The target is dynein light chain from Schistosomatidae.

Target sequence: MEISPNLIESSETKALVCHTDMSQSMQDDIITICLKYWNSCHSSLDTPACIKNALDKKYGSAWHCIIGDEYNSCVTHDSQCFLDFKFEKKSFMVYKTSL

Starting binder sequence: MKIKVPLDGAKGELDIKLYAVEEDGVDTPVVEITAENGKTVYIALPSSRVVDLLIRHLRENGIPVRVEETEEYKAYVRANQ

Modelled complex:
Amino acid sequence: MEISPNLIESSETKALVCHTDMSQSMQDDIITICLKYWNSCHSSLDTPACIKNALDKKYGSAWHCIIGDEYNSCVTHDSQCFLDFKFEKKSFMVYKTSL
Amino acid sequence: MKIKVPLDGAKGELDIKLYAVEEDGVDTPVVEITAENGKTVYIALPSSRVVDLLIRHLRENGIPVRVEETEEYKAYVRANQ
Repeated sequence: MEISPNLIESSETKALVCHTDMSQSMQDDIITICLKYWNSCHSSLDTPACIKNALDKKYGSAWHCIIGDEYNSCVTHDSQCFLDFKFEKKSFMVYKTSL
Repeated sequence: MKIKVPLDGAKGELDIKLYAVEEDGVDTPVVEITAENGKTVYIALPSSRVVDLLIRHLRENGIPVRVEETEEYKAYVRANQ
């Protein structure tokens, strides 16, 4: 898979997509979910758990969620569902693996 | 499954702390990885089996790790055997 960084801006979000194999519609939905919990969760522990669980419910298990300080990632999975983006100096990566 | 620890510029031993977080009746393992330079990532994973695979992968790649399990994580592992 070829990965190119792209800037995605909307009137509600300013996320920079770094790597993905998702459709634009799926990217937008997942970024919205991630930022919902980023804004509402109280701790660094809760946020990735909330996101992962929301994605499991909406898109099927099993999702992984990584949030942290600035990083570059080249995690590659057999599944075709990964999204790596940056928002406000934090890096988010979500991806799905088969059970 | 291949997981890289995305801590640019990090060197040396990683400190790993294992938590379990409850949301809507679902327990989720969360791995906190802190590098010597202080950079930290939090990883929500599907199960303790996947946590074990992550740690094994780091060690097999020659990355020294110190692992601490919280009491919540230990209880989570027992409940999900």

Every structure and outcome described here came from a computational prediction, and none was measured in a laboratory.

## Mutant 1: positions 42 and 44

Swapping the binder's Y to F at position 42 and A to M at position 44 was strongly disfavored by the calculation. In the starting design, the first parent, both residues made backbone hydrogen bonds to a target strand, at I67 and C65, and A44 lay against target P48. The mutant could not be placed reliably. Methionine may have been too bulky, but the swaps were not separated.

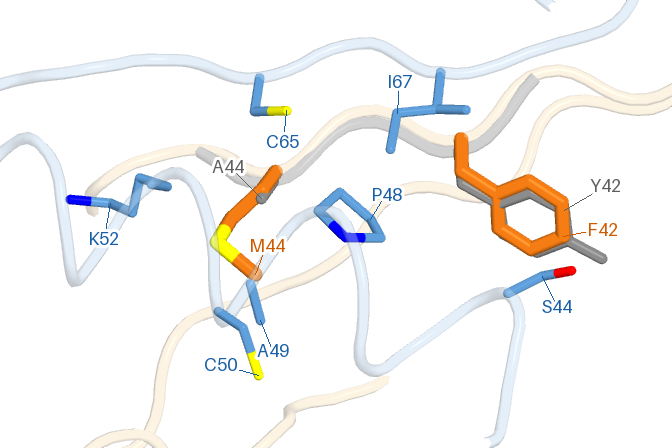
Y to F at position 42 and A to M at position 44, overlaid on the parent's pose near target P48, C65 and I67, with old side chains gray, new ones orange and target residues blue. The close-ups each come from a single predicted structure, whose polar contacts are dashed; the text goes by what most predictions agree on, which may be fewer bonds.

## Mutant 2: positions 4 and 8

With K to A at position 4 and D to K at position 8, the mutant outperformed the parent in silico and replaced it. A4 exchanged packing on target C74 for a backbone hydrogen bond. K8 gave up aspartate's bonds to target N72 and paired with the backbone of target E70, while binder P6 paired with N72. Together the swaps appeared to align the binder's first strand better with the target's.

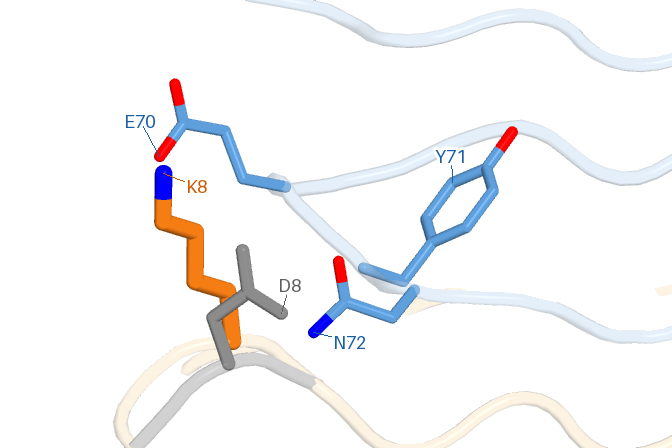
D to K at position 8, beside target E70, Y71 and N72.

## Mutant 3: positions 7 and 28

L to P at position 7 and T to I at position 28 were predicted to be helpful, and both were carried forward. Position 7 remained peripheral. I28 traded threonine's hydrogen bond to target N53 for packing and kept target A49 and K52, while binder D24 now bonded to N53. A larger nonpolar group plausibly suited this helix face, though proline may also have contributed.

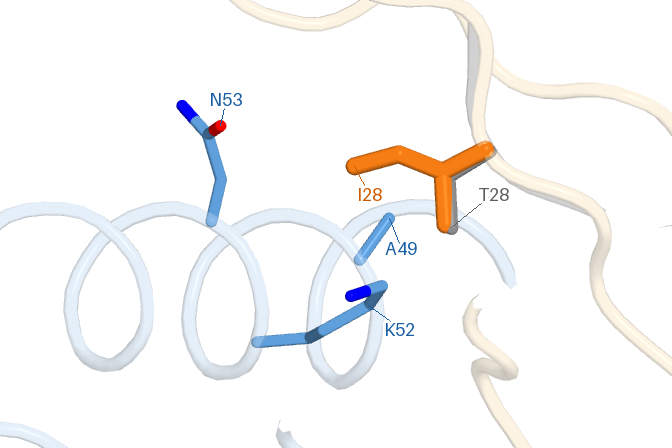
T to I at position 28, against target A49, K52 and N53.

## Mutant 4: positions 21 and 44

V to K at position 21 with A to V at position 44 was predicted to destabilize the complex greatly. K21 formed a salt bridge with target D46 but left target A49, which V44 now touched. Binder K2 also lost its hydrogen bonds to target T76. Either a charge on the nonpolar patch or a branched residue wedged against the helix could have shifted the binder.

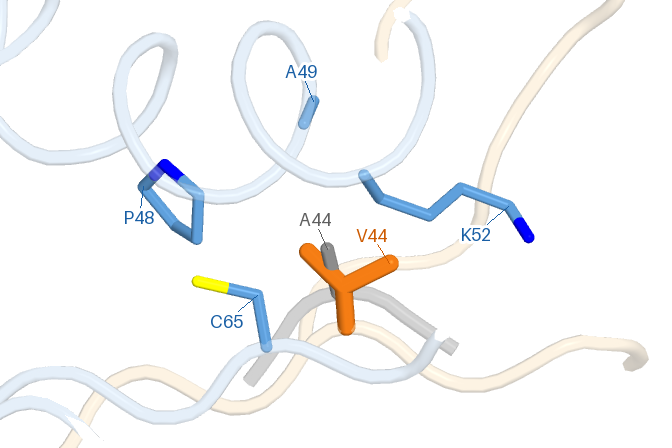
A to V at position 44, among target P48, A49, K52 and C65.

## Mutant 5: positions 4 and 23

The calculation was indifferent to A to R at position 4 with E to V at position 23, so the parent stayed. R4 kept the backbone bond to target C74 and added packing there. V23 reached target A49 as well as C50 and N53, but the extra contact brought no net gain.

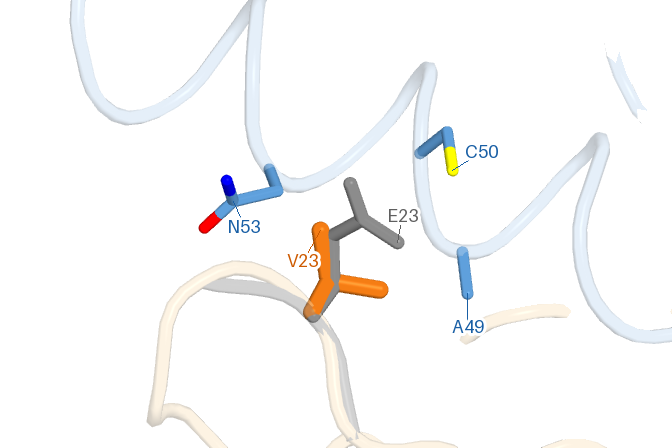
E to V at position 23, near target A49, C50 and N53.

## Mutant 6: positions 5 and 19

The mutant carrying V to Q at position 5 and Y to W at position 19 underperformed in silico. Residue 5 moved from target Y71 to N72, and its neighbors lost their backbone bonds to target C74 and N72. W19 rested on target L45 as tyrosine had. The disturbed pairing suggested that a nonpolar residue 5 helped seat the strand.

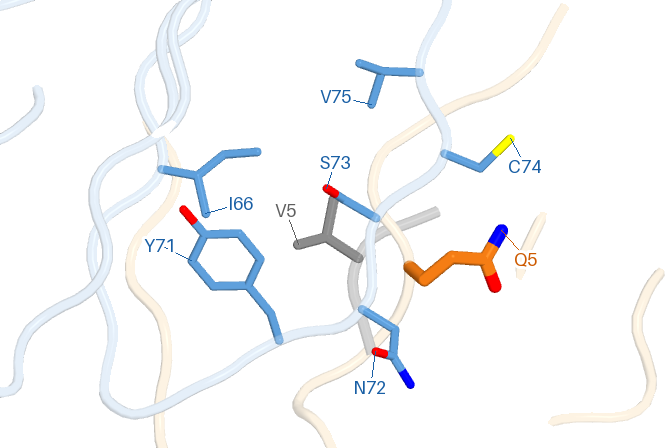
V to Q at position 5, with target I66, Y71, N72 and C74.

## Mutant 7: positions 21 and 46

V to H at position 21 and P to V at position 46 were together predicted to be harmful. H21 gained a hydrogen bond to target D46 but lost target L45. V46 retained target A62 and H64 and added L99. Lost nonpolar packing or lost proline rigidity may have outweighed the new contacts.

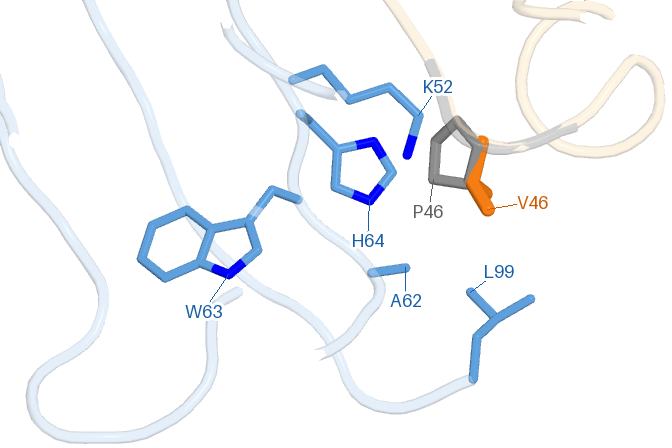
P to V at position 46, near target A62, H64 and L99.

## Mutant 8: positions 30 and 44

The calculation heavily disfavored V to M at position 30 with A to W at position 44. In the parent, V30 touched target L45 and A44 fitted against target P48 and K52; the mutant had no dependable arrangement on the target. Crowding at position 44 again seemed likely, since backbone pairing would leave an indole little room to escape.

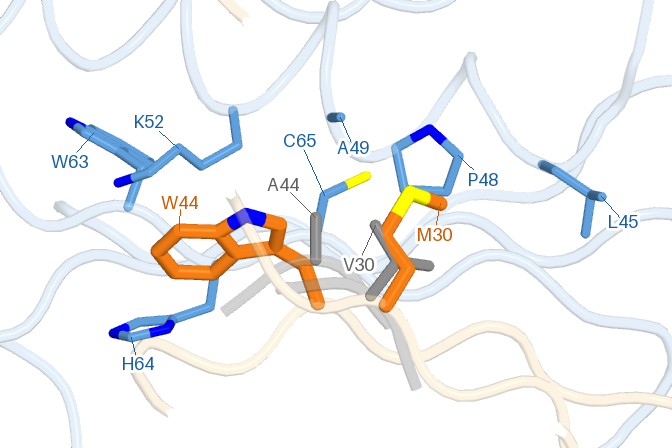
V to M at position 30 and A to W at position 44, with target L45, P48 and K52.

## Mutant 9: positions 7 and 45

Combining P to K at position 7 with L to M at position 45 was predicted to destabilize the complex. Residue 7 hardly met the target in either form, while M45 lost most of leucine's contact with target H64. Binder K2 shifted from target T76 toward Y95. The local contacts did not reveal which swap was responsible.

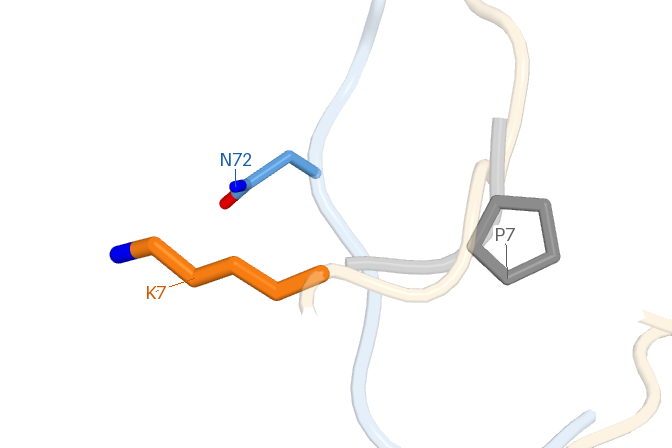
P to K at position 7, near target N72, with the parent overlaid on the mutant's pose.

## Mutant 10: positions 6 and 23

P to Y at position 6 with E to V at position 23 was favored by the calculation, making this the new parent. Y6 preserved the backbone bond and packing at target N72, and V23 added target A49 to C50 and N53. Binder V5 gained target I66, although binder T40 lost its bonds to target D69. Because V23 had brought no gain in mutant 5, tyrosine's greater suitability for a strand may have mattered.

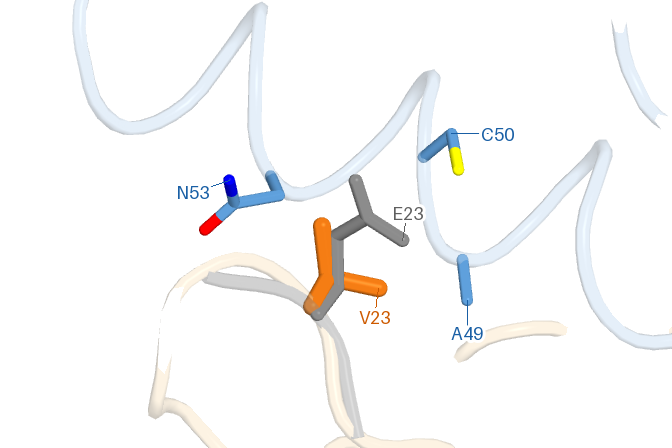
E to V at position 23, against target A49, C50 and N53.

## Mutant 11: positions 41 and 42

V to I at position 41 and Y to Q at position 42 were predicted to be harmless, but were not retained. I41 added target I66 to G68 and Y71. Q42 lost target L45 yet kept its backbone bond to target I67, suggesting that the aromatic ring was dispensable.

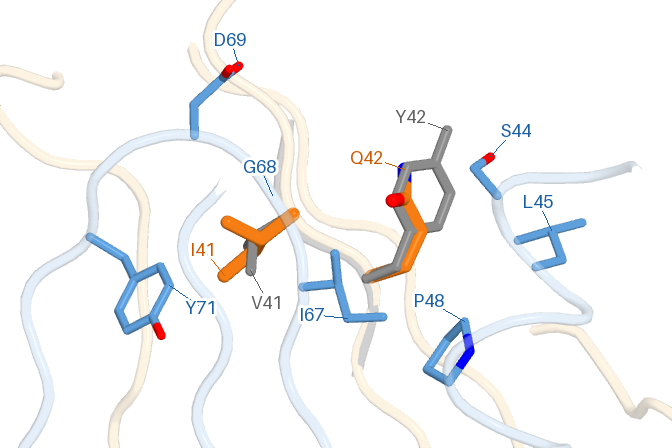
V to I at position 41 and Y to Q at position 42, near target S44, I67 and Y71.

## Mutant 12: positions 2 and 42

With K to L at position 2 and Y to N at position 42, the mutant only matched the parent in silico. L2 shifted its packing from target T76 to C74, and N42 lost target L45. Their backbone bonds to target T76 and I67 survived, which probably explained the tolerance.

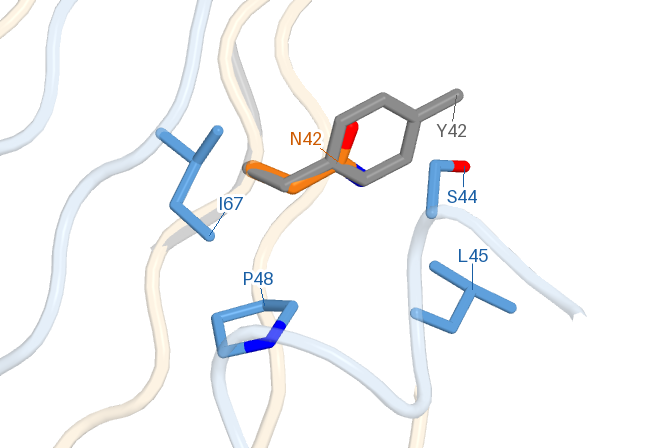
Y to N at position 42, beside target S44, L45 and I67.

## Mutant 13: positions 4 and 39

Predicted stability hardly changed after A to S at position 4 and K to M at position 39. S4 still paired with target C74. M39 replaced a salt bridge to target E70 with simple packing, so that charge pair apparently contributed little.

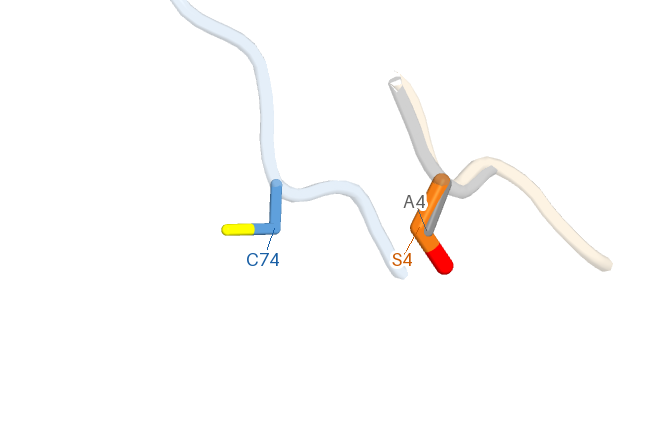
A to S at position 4, beside target C74.

## Mutant 14: positions 8 and 41

K to R at position 8 with V to P at position 41 was neither favored nor disfavored. R8 added hydrogen bonds to target Y71 and N72, whereas P41 lost target G68 and binder V5 left Y71. Gains and losses may have canceled, or each may have been minor.

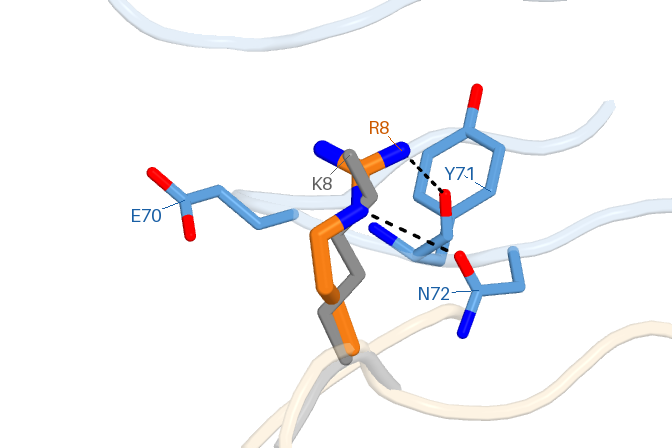
K to R at position 8, with target E70, Y71 and N72.

## Mutant 15: positions 4 and 45

A to L at position 4 and L to M at position 45 were neutral in the calculation. L4 kept the backbone bond to target C74, while M45 withdrew from target H64. That contact thus seemed expendable here, shifting suspicion in mutant 9 toward the swap at position 7.

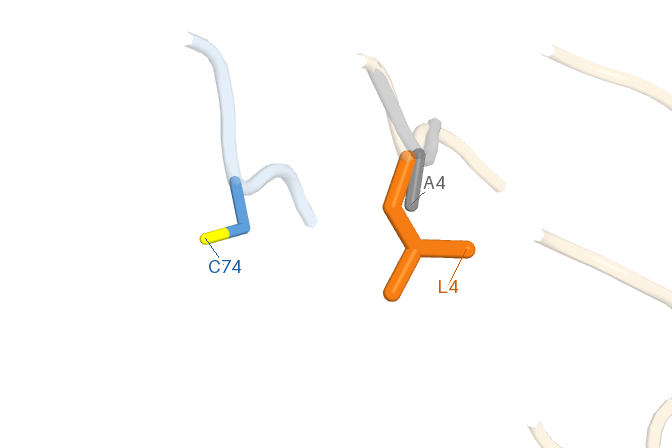
A to L at position 4, next to target C74.

## Mutant 16: positions 4 and 50

Pairing A to L at position 4 with V to I at position 50 left the prediction essentially unchanged. Leucine added no packing to the backbone bond with target C74, and residue 50, in a binder helix, only grazed target H64 before and after.

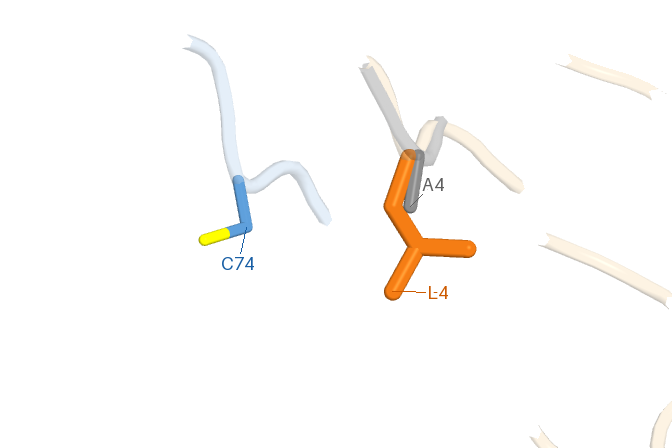
A to L at position 4, shown with target C74.

## Mutant 17: positions 24 and 42

D to W at position 24 with Y to M at position 42 performed on a par with the parent in silico. W24 forfeited a hydrogen bond to target N53 and a salt bridge to target K57, while M42 reproduced tyrosine's contacts. The loop's polar interactions therefore appeared optional.

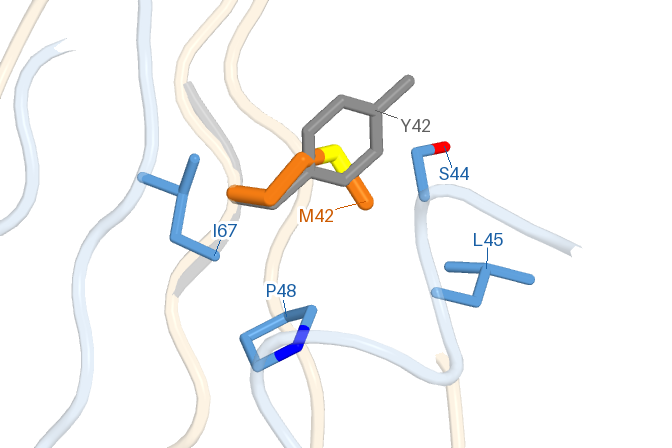
Y to M at position 42, near target S44, L45 and I67.

## Mutant 18: positions 44 and 45

A to M at position 44 with L to M at position 45 was predicted to be very harmful. M44 spread onto target A49, H64 and C65, but M45 disengaged, binder I28 lost target K52 and N53, and binder P46 lost target A62. As this parent had tolerated M45 in mutant 15, the likelier cause was M44 pushing the surfaces apart.

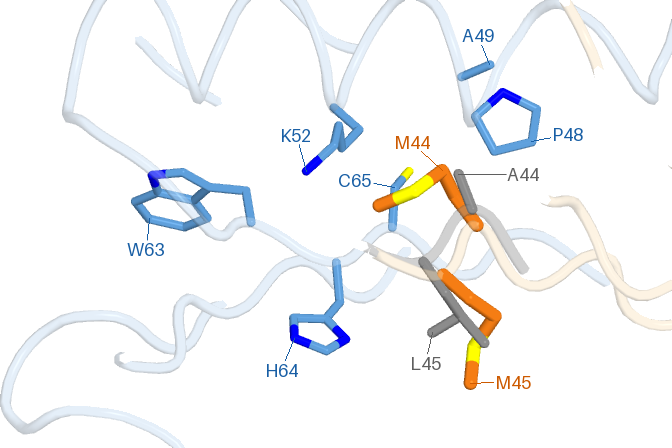
A to M at position 44 and L to M at position 45, among target P48, K52, H64 and C65.

## Mutant 19: positions 4 and 6

The calculation registered little difference for A to K at position 4 with Y to V at position 6. V6 lost tyrosine's packing on target N72, but the backbone bonds to target C74 and N72 persisted. Strand pairing evidently mattered more than these particular side chains.

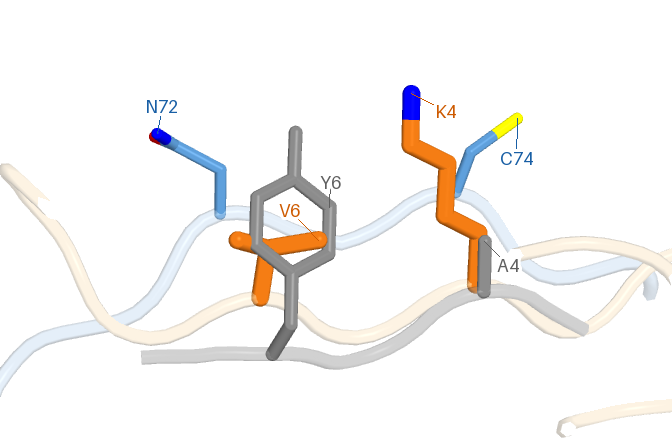
A to K at position 4 and Y to V at position 6, beside target C74 and N72.

## What the target wants

Mutant 10, which also carried the swaps of mutants 2 and 3, was the best design and far outperformed the starting binder in silico.

Final sequence: MKIAVYPKGAKGELDIKLYAVEVDGVDIPVVEITAENGKTVYIALPSSRVVDLLIRHLRENGIPVRVEETEEYKAYVRANQ

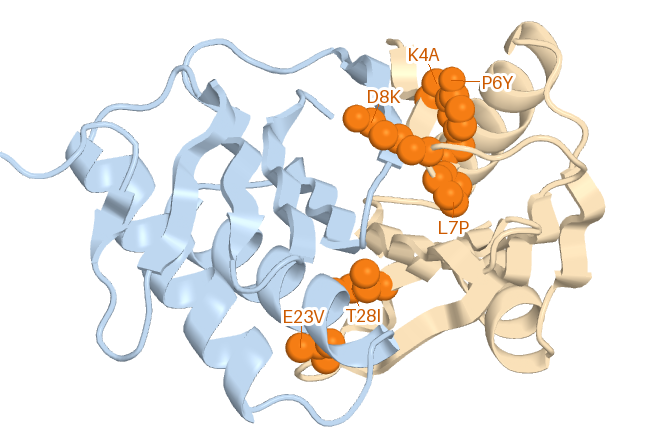
The final complex, with the target pale blue, the binder pale orange and side chains that differ from the start as orange spheres.

The predictions favored backbone pairing along two binder strands: residues 2, 4, 6 and 8 with target T76, C74, N72 and E70, and residues 42 and 44 with target I67 and C65. Side chains at 2, 4 and 42 could vary. Tyrosine or valine served at 6, and lysine or arginine at 8, beside the acidic target E70.

The favored packing was largely nonpolar. Binder V5, V41 and I43 covered the patch around target I66 and Y71, while binder Y19, V21, V23, I28 and V30 covered the target helix from L45 to N53, and binder P46 met target A62 and H64. Salt bridges from binder positions 24 and 39 appeared dispensable.

Above all, the predictions favored keeping a small alanine at binder position 44, since every mutant with a larger residue there fared far worse, even when it touched more of the target. They also argued against polar residues at 5 and 21 and against replacing the prolines at 7 and 46, though less firmly, because each of those swaps was tested only alongside another.